Interviewer: The target is a bacterial co-chaperone DjlA N-terminal domain-containing protein, with this sequence: MPLKSLRAWLGVDTPTHDEFAPLRETLDALDHLEPDRARYLAAFAYLLGRVAHADQHFSAEETSTMETLVQEHGQLSRDQAMVVVQLAKTATLLFGGTANFLVAREFSSLATYDQKLALMRCLFAVSATDETISTTEEGQIHSIAKELRIDHPDLVALRVEHGRLLPGVSRS

The starting minibinder is: SNEAIIVGLALIFLYILIEMFRERNADDPDDPEEAAILEQMKRQQRRLLREYRRLVREARRRRRQ

Folding the sequences together gives this model.
Amino acid sequence: MPLKSLRAWLGVDTPTHDEFAPLRETLDALDHLEPDRARYLAAFAYLLGRVAHADQHFSAEETSTMETLVQEHGQLSRDQAMVVVQLAKTATLLFGGTANFLVAREFSSLATYDQKLALMRCLFAVSATDETISTTEEGQIHSIAKELRIDHPDLVALRVEHGRLLPGVSRS
Amino acid sequence: SNEAIIVGLALIFLYILIEMFRERNADDPDDPEEAAILEQMKRQQRRLLREYRRLVREARRRRRQ
Repeated sequence: MPLKSLRAWLGVDTPTHDEFAPLRETLDALDHLEPDRARYLAAFAYLLGRVAHADQHFSAEETSTMETLVQEHGQLSRDQAMVVVQLAKTATLLFGGTANFLVAREFSSLATYDQKLALMRCLFAVSATDETISTTEEGQIHSIAKELRIDHPDLVALRVEHGRLLPGVSRS
Repeated sequence: SNEAIIVGLALIFLYILIEMFRERNADDPDDPEEAAILEQMKRQQRRLLREYRRLVREARRRRRQ
């Protein structure tokens, strides 16, 4: 991904031993990705973060799940997946959800229908990380499905496939 | 400087989002609603860049003391 202008803006053009090493390392990790992959995976991770942050908190378990899902889906190194998840978590916290619609729309333009279904499967996996599934997590999954125009039968099939393991909640 | 890193990461994400938006709209620049959204994102980008630069200057000033 061509990040030269951004490196200049952040003052991280020069290598090594500076106070901005975390930013330069992030940009270096992204630069190893094809531009479309970096864009796609950043949006993918942000949408996972909407479900993970539904209760206004990122747990360590949710963060680890996001990293694993991004790593596997994106065929990334562990370090690359951690960078992409850190970007998504930071965007979620700093923008407070104001980017939600825009990210979903841009993801929808980059993704095939099968990739949208893969995301939906991963959203259910994130929601299952905690033993208690909240109504706010369910609400975010439903909202994202509508934003991506997931056919209702496909959403039902994914919900059944994922399986609700919580006693007394798996009635629908 | 921790604050500067956080704002810098947000700038990286916003840069990616703006590039995705431009790629999607490259062949149809005439939609005024899309142009307004892009301008809103660019205003946020300029605001965050000013904040980032302020935080960097403060961090460097503290190091000289």

Designer: Every structure and every effect on binding here is a computed prediction, not a measurement.

Interviewer: What does p.Leu9Asn + p.Gln45His do to the binder?

Designer: The pair is predicted to be tolerated, and the baseline stays. In the binder's first helix, Leu9 lies against target Leu23, Thr26, Gln86, Leu87 and Thr90, while the polar Asn9 keeps only Leu23. In its second helix, His45 meets target Trp9 just as Gln45 does. The contacts don't explain why the loss at position 9 is absorbed.

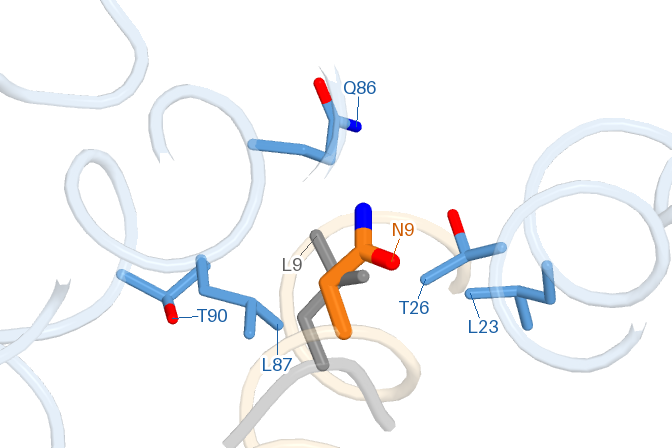
Binder p.Leu9Asn near target Leu23, Thr26 and Leu87, with the old side chain gray, the new one orange and target residues blue. Throughout, dashed lines are the polar contacts of just the one model drawn; the text counts only contacts that most of the models share.

Interviewer: What about p.Arg24Tyr + p.Tyr52Leu?

Designer: Computed binding goes down sharply. Binder Arg24 forms a salt bridge with target Glu106, which Tyr24 only grazes. Binder Tyr52 rests on target Leu10 and Leu23 and hydrogen-bonds to the Leu10 backbone, whereas Leu52 has no hydroxyl and meets Trp9 instead. Either loss could be responsible.

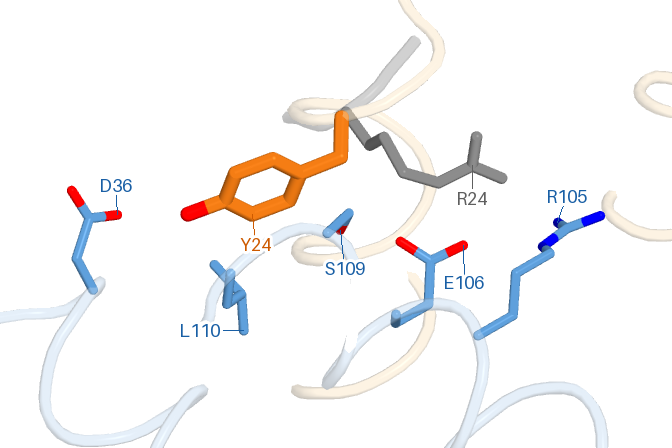
Binder p.Arg24Tyr near target Arg105, Glu106 and Ser109.

Interviewer: And p.Ala10Asp + p.Ile16Val?

Designer: Predicted binding is about unchanged, so neither is kept. Binder position 10 trades contact with target Leu94 for a hydrogen bond to Thr90. The shorter binder Val16 still touches target Met1 and Ala42 but loses Arg39. The new polar contact may offset the reduced packing.

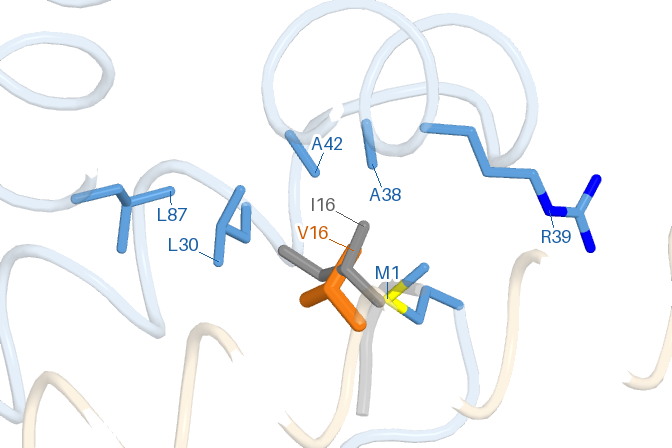
Binder p.Ile16Val near target Met1, Arg39 and Ala42.

Interviewer: How does p.Arg24Met + p.Asp27Arg fare?

Designer: This mutant is expected to be a stronger binder and becomes the baseline. Binder Arg24 pairs with target Glu106 but also sits close to the positive Arg105. Neutral Met24 lies against target Leu102 and Glu106, while binder Arg27 takes over the salt bridge from a position that had no lasting contact. Together they plausibly preserve the attraction and relieve the repulsion.

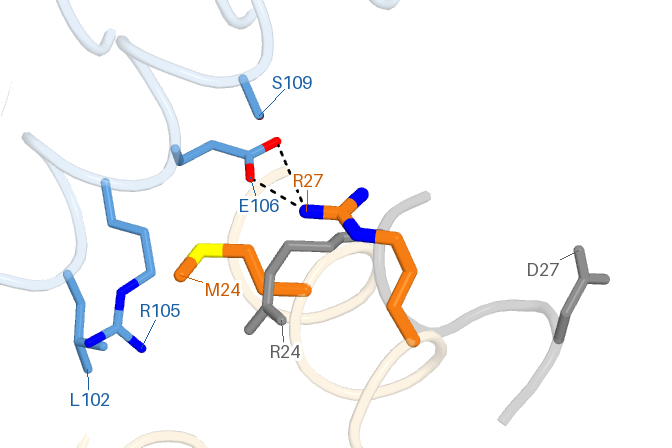
Binder p.Arg24Met + p.Asp27Arg near target Leu102, Arg105 and Glu106.

Interviewer: What happens with p.Met24Arg + p.Ala35Glu?

Designer: It is predicted to diminish binding greatly, so the baseline stands. Binder Arg24 regains the bridge to target Glu106, but gives up Leu102 and again approaches Arg105. With binder Arg27 also present, positive charge may be crowded here. Binder position 35 makes no lasting target contact either way, though Glu35 could act indirectly.

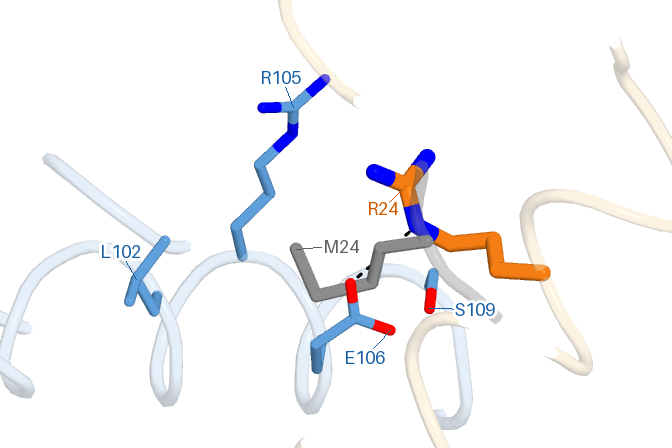
Binder p.Met24Arg near target Leu102, Arg105 and Glu106.

Interviewer: Take p.Leu9Ser + p.Met20Glu + p.Arg60Asn.

Designer: These replacements are expected to hurt. Binder Met20 nestles against target Arg39, Val103 and Glu106, whereas Glu20 loses Val103 and puts a negative charge beside Glu106. Binder Ser9 swaps target Leu23, Thr26 and Gln86 for Thr90, and binder Asn60 just brushes target His17. Charge repulsion is a reasonable suspect, but it isn't isolated.

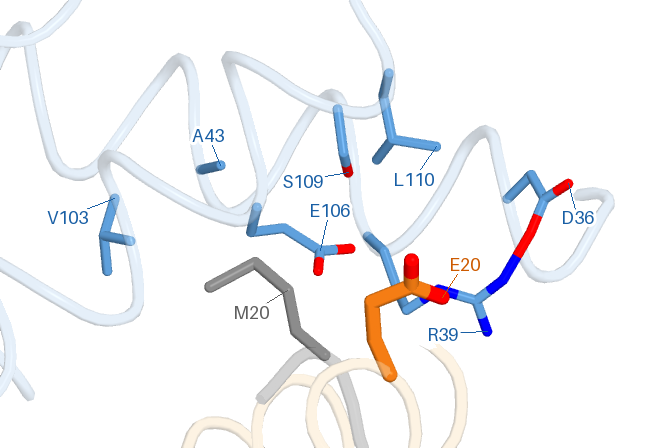
Binder p.Met20Glu near target Arg39, Val103 and Glu106.

Interviewer: What comes of p.Leu9His + p.Phe13Leu + p.Gln44Arg?

Designer: Computed binding goes up, and all three enter the baseline. Binder His9 keeps target Leu23, adds Pro22 and hydrogen-bonds to Thr26. Binder Leu13 gives up target Ala45 and Tyr46 but remains among the nonpolar Ala42, Leu87, Ala91 and Leu94. Where binder Gln44 hardly reaches the target, the longer Arg44 lies along Leu94 and Phe95 and hydrogen-bonds to the Leu94 backbone. The gain may come from the new hydrogen bonds, an easier fit at position 13, or both.

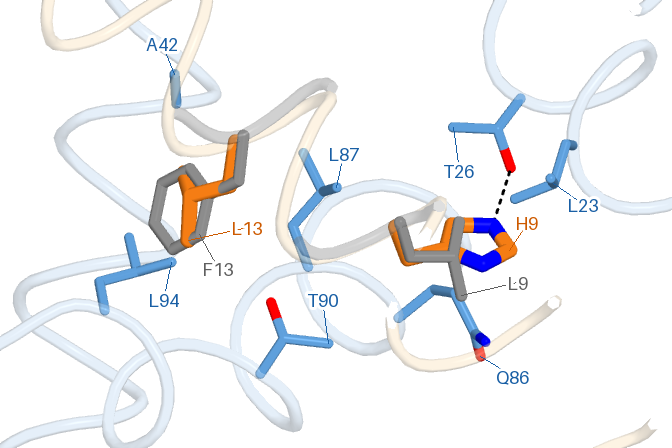
Binder p.Phe13Leu + p.Leu9His near target Leu23, Thr26, Ala42, Leu87 and Leu94.

Interviewer: How about p.Leu14Asn + p.Tyr15Val?

Designer: The predicted effect is neutral, and the baseline holds. Binder position 14 keeps target Leu94 but loses Phe95, while position 15 keeps target Leu3 and Leu6 but loses Trp9. Those aromatic contacts appear dispensable, perhaps because the binder's second helix also touches both rings.

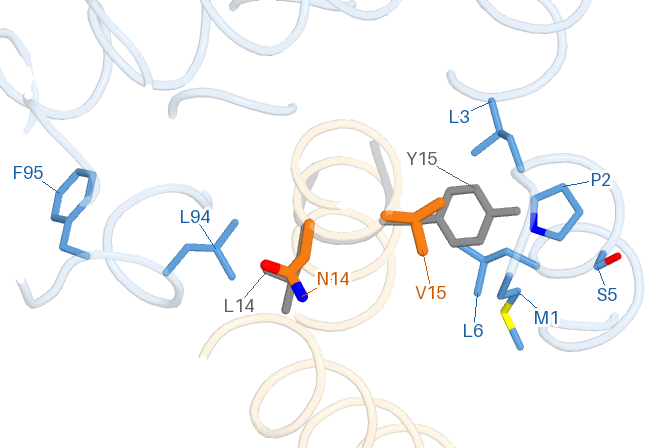
Binder p.Tyr15Val + p.Leu14Asn near target Leu3, Leu6, Leu94 and Phe95.

Interviewer: And p.His9Ile + p.Ile37Glu + p.Ala59Leu?

Designer: The mutant is expected to be a far weaker binder. Its placement on the target is too uncertain to read new contacts. Isoleucine cannot make binder His9's hydrogen bond to target Thr26, and binder Glu37 puts a charge where Ile37 touches target Leu102. Binder Ala59 has no lasting contact to lose. The blame can't be assigned to one replacement.

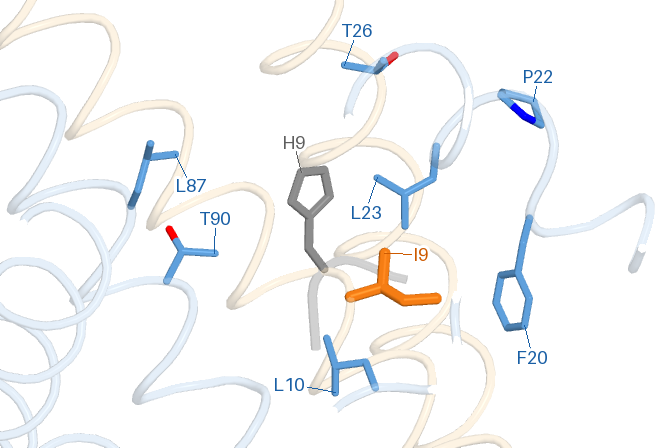
Binder p.His9Ile near target Pro22, Leu23 and Thr26.

Interviewer: What does p.Ile6Asn + p.Ile12Trp + p.Met41Trp give?

Designer: Predicted binding goes down. Binder Trp12 reaches target Leu30, Ala38 and Ala42 but loses Ile12's contacts with Leu10 and Thr26, and neighboring binder Leu13 comes away from target Leu87 and Ala91. Binder Asn6 only skims target Gln56, where Ile6 rests, and binder Trp41 adds target Ala99 to Phe95. The extra bulk may unseat the first helix, though the replacements aren't separated.

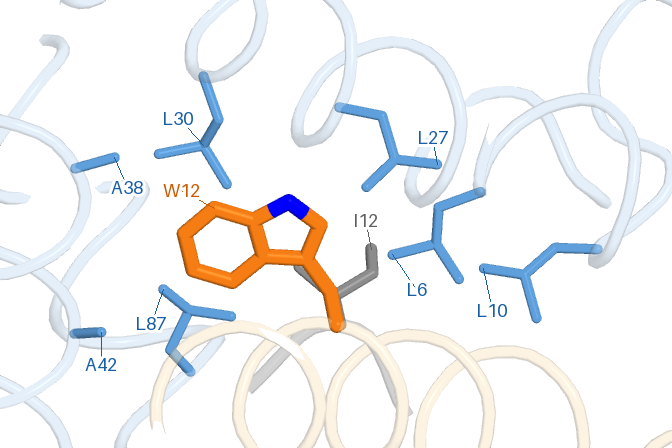
Binder p.Ile12Trp near target Leu6, Leu10, Leu27, Leu30 and Ala42.

Interviewer: What about p.Leu13Phe + p.Glu34Asp?

Designer: This is predicted to be severely damaging, with no reliable bound arrangement. Binder Phe13 returns a large ring to the pocket around target Ala42 and Leu87, and binder Asp34 shortens the side chain that pairs with target Arg105. Earlier baselines accommodate Phe13, so any misfit would depend on the replacements around it. The cause remains unclear.

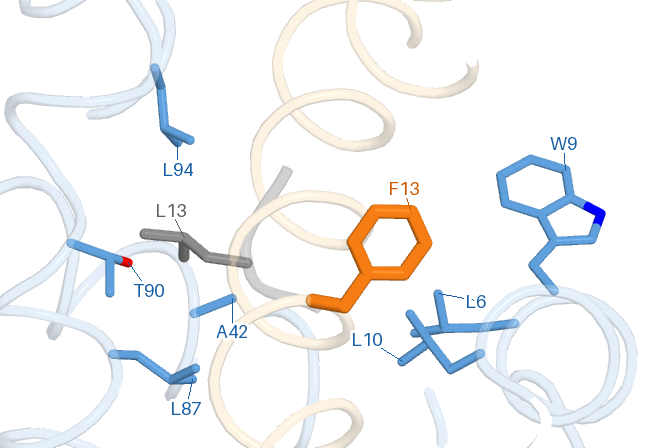
Binder p.Leu13Phe, laid onto the baseline's pose, near target Ala42, Leu87 and Leu94.

Interviewer: How does p.Phe21Leu + p.Leu49Val compare?

Designer: Computed binding stays about level, and neither is adopted. Binder Leu21 keeps target Leu102 but lets go of Val103, which binder Met20 picks up. Binder Val49 retains only a faint version of Leu49's contact with target Trp9. Smaller nonpolar side chains seem sufficient at both positions.

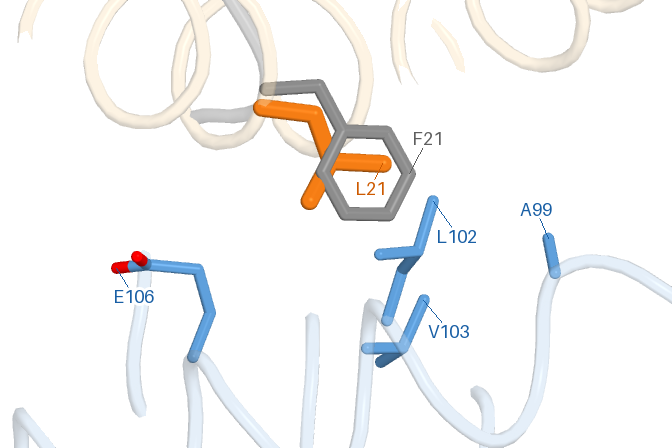
Binder p.Phe21Leu near target Leu102 and Val103.

Interviewer: And p.Ile5Tyr + p.Val56Leu?

Designer: They are expected neither to help nor to hurt, leaving the baseline as it is. Binder Tyr5 keeps target Pro22 and exchanges Phe20 and Leu23 for a hydrogen bond to Gln86. Binder Leu56 covers target Phe20 as Val56 does. It looks like an even trade.

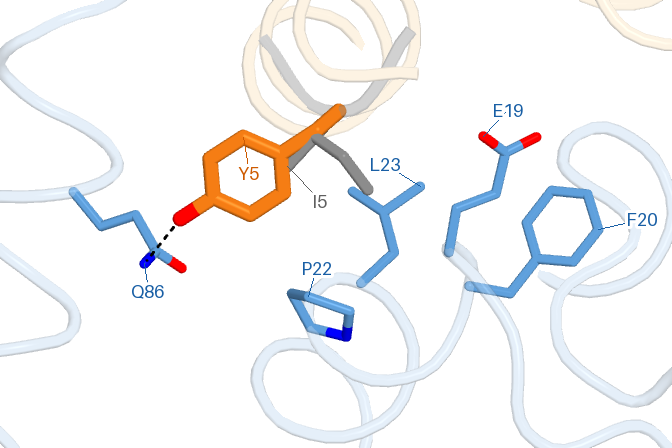
Binder p.Ile5Tyr near target Phe20, Pro22, Leu23 and Gln86.

Interviewer: What happens with p.Ala4Leu + p.His9Phe?

Designer: The pair is predicted to be tolerated, with no gain to carry forward. Binder Leu4 reaches target Glu19 and Phe20, where Ala4 merely grazes Leu23. Binder Phe9 loses the hydrogen bond to target Thr26 but spreads onto Gln86 and Leu87. That bond is apparently not essential, at least with this added packing.

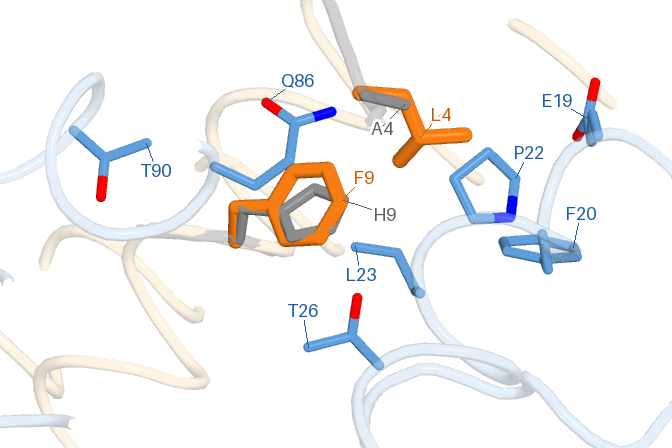
Binder p.His9Phe + p.Ala4Leu near target Glu19, Phe20, Thr26 and Gln86.

Interviewer: Consider p.Ile37Leu + p.Arg44Gln + p.Leu49Met.

Designer: Computed binding shows no real change, so the baseline remains. Binder Gln44 still touches target Leu94 and Phe95 but lacks the backbone hydrogen bond. Binder Leu37 adds target Phe95 and Ala99 to Leu102, and binder Met49 stays on target Trp9. Either the bond contributes little or the new contacts compensate.

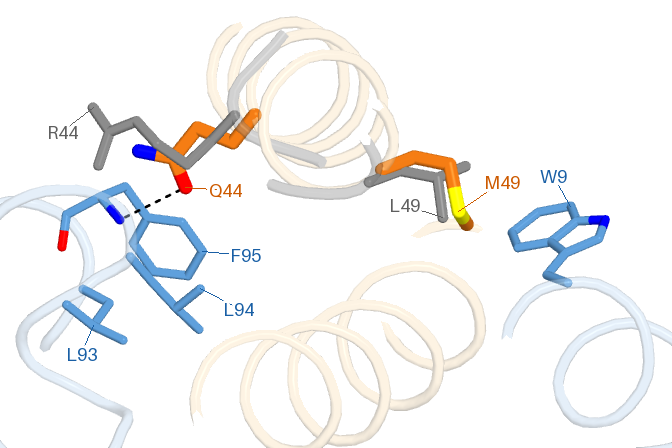
Binder p.Arg44Gln + p.Leu49Met near target Trp9, Leu94 and Phe95.

Interviewer: What of p.Ser1Thr + p.Phe21Asn?

Designer: A far weaker binder is expected, and its position on the target is unresolved. Binder Ser1 has no lasting contact, whereas binder Phe21 covers target Leu102 and Val103. Since leucine is tolerated at position 21, the likelier problem is small, polar asparagine facing that greasy patch, although it isn't tried alone.

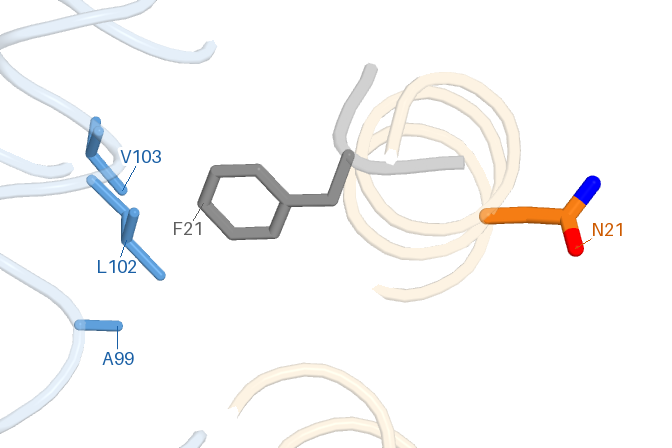
Binder p.Phe21Asn, laid onto the baseline's pose, near target Ala99, Leu102 and Val103.

Interviewer: And p.Asn25Leu + p.Glu34Ile?

Designer: The pair is predicted to boost binding, and both are kept. Binder position 34 exchanges its salt bridge with target Arg105 for nonpolar contact with Leu102, and the bridge from binder Glu23 to target Arg39 also disappears. Binder position 25 has no lasting contact before or after, but leucine generally favors a helix more than asparagine does. Better coverage of Leu102 and a steadier helix are both plausible explanations.

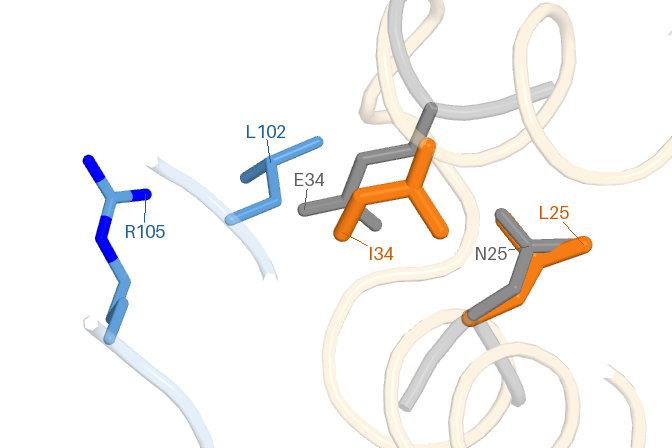
Binder p.Glu34Ile + p.Asn25Leu near target Leu102 and Arg105.

Interviewer: Which design is best overall?

Designer: That mutant, which is expected to be a much stronger binder than the start and has a confidently predicted interface. It carries p.Leu9His + p.Phe13Leu + p.Arg24Met + p.Asn25Leu + p.Asp27Arg + p.Glu34Ile + p.Gln44Arg.

Its sequence is: SNEAIIVGHALILLYILIEMFREMLARDPDDPEIAAILEQMKRRQRRLLREYRRLVREARRRRRQ

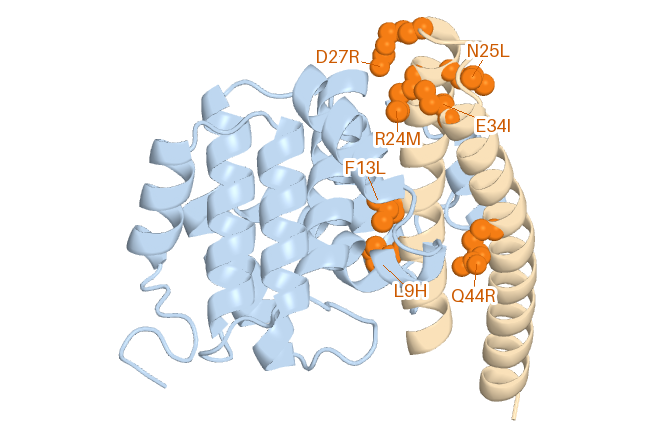
The whole final complex, with the target pale blue, the binder pale orange and side chains that differ from the start as orange spheres.

Interviewer: So what does this target want from a binder?

Designer: The predictions favor a largely nonpolar first helix, with medium-sized side chains at binder positions 12, 13 and 16 against target Leu6, Leu10, Leu27, Ala42 and Leu87. They also favor covering target Leu102 and Val103 with hydrophobic residues at binder positions 20, 21, 24 and 34, while binder Arg27 pairs with target Glu106.

Binder position 9 accepts histidine, phenylalanine, leucine or asparagine in the combinations tried. On the second helix, the favored design has binder Tyr52 and Arg44 hydrogen-bonding to the target's backbone, though the Arg44 bond appears replaceable, and nonpolar residues at 37 and 41 against target Phe95.

Since every mutant combines replacements, the warnings are inferences. The predictions disfavor large rings at binder positions 12 and 13 in the later baseline, an acid at 20 beside target Glu106, arginine at 24 alongside binder Arg27, and polar or charged side chains at 21 and 37 facing the target's Leu102 patch.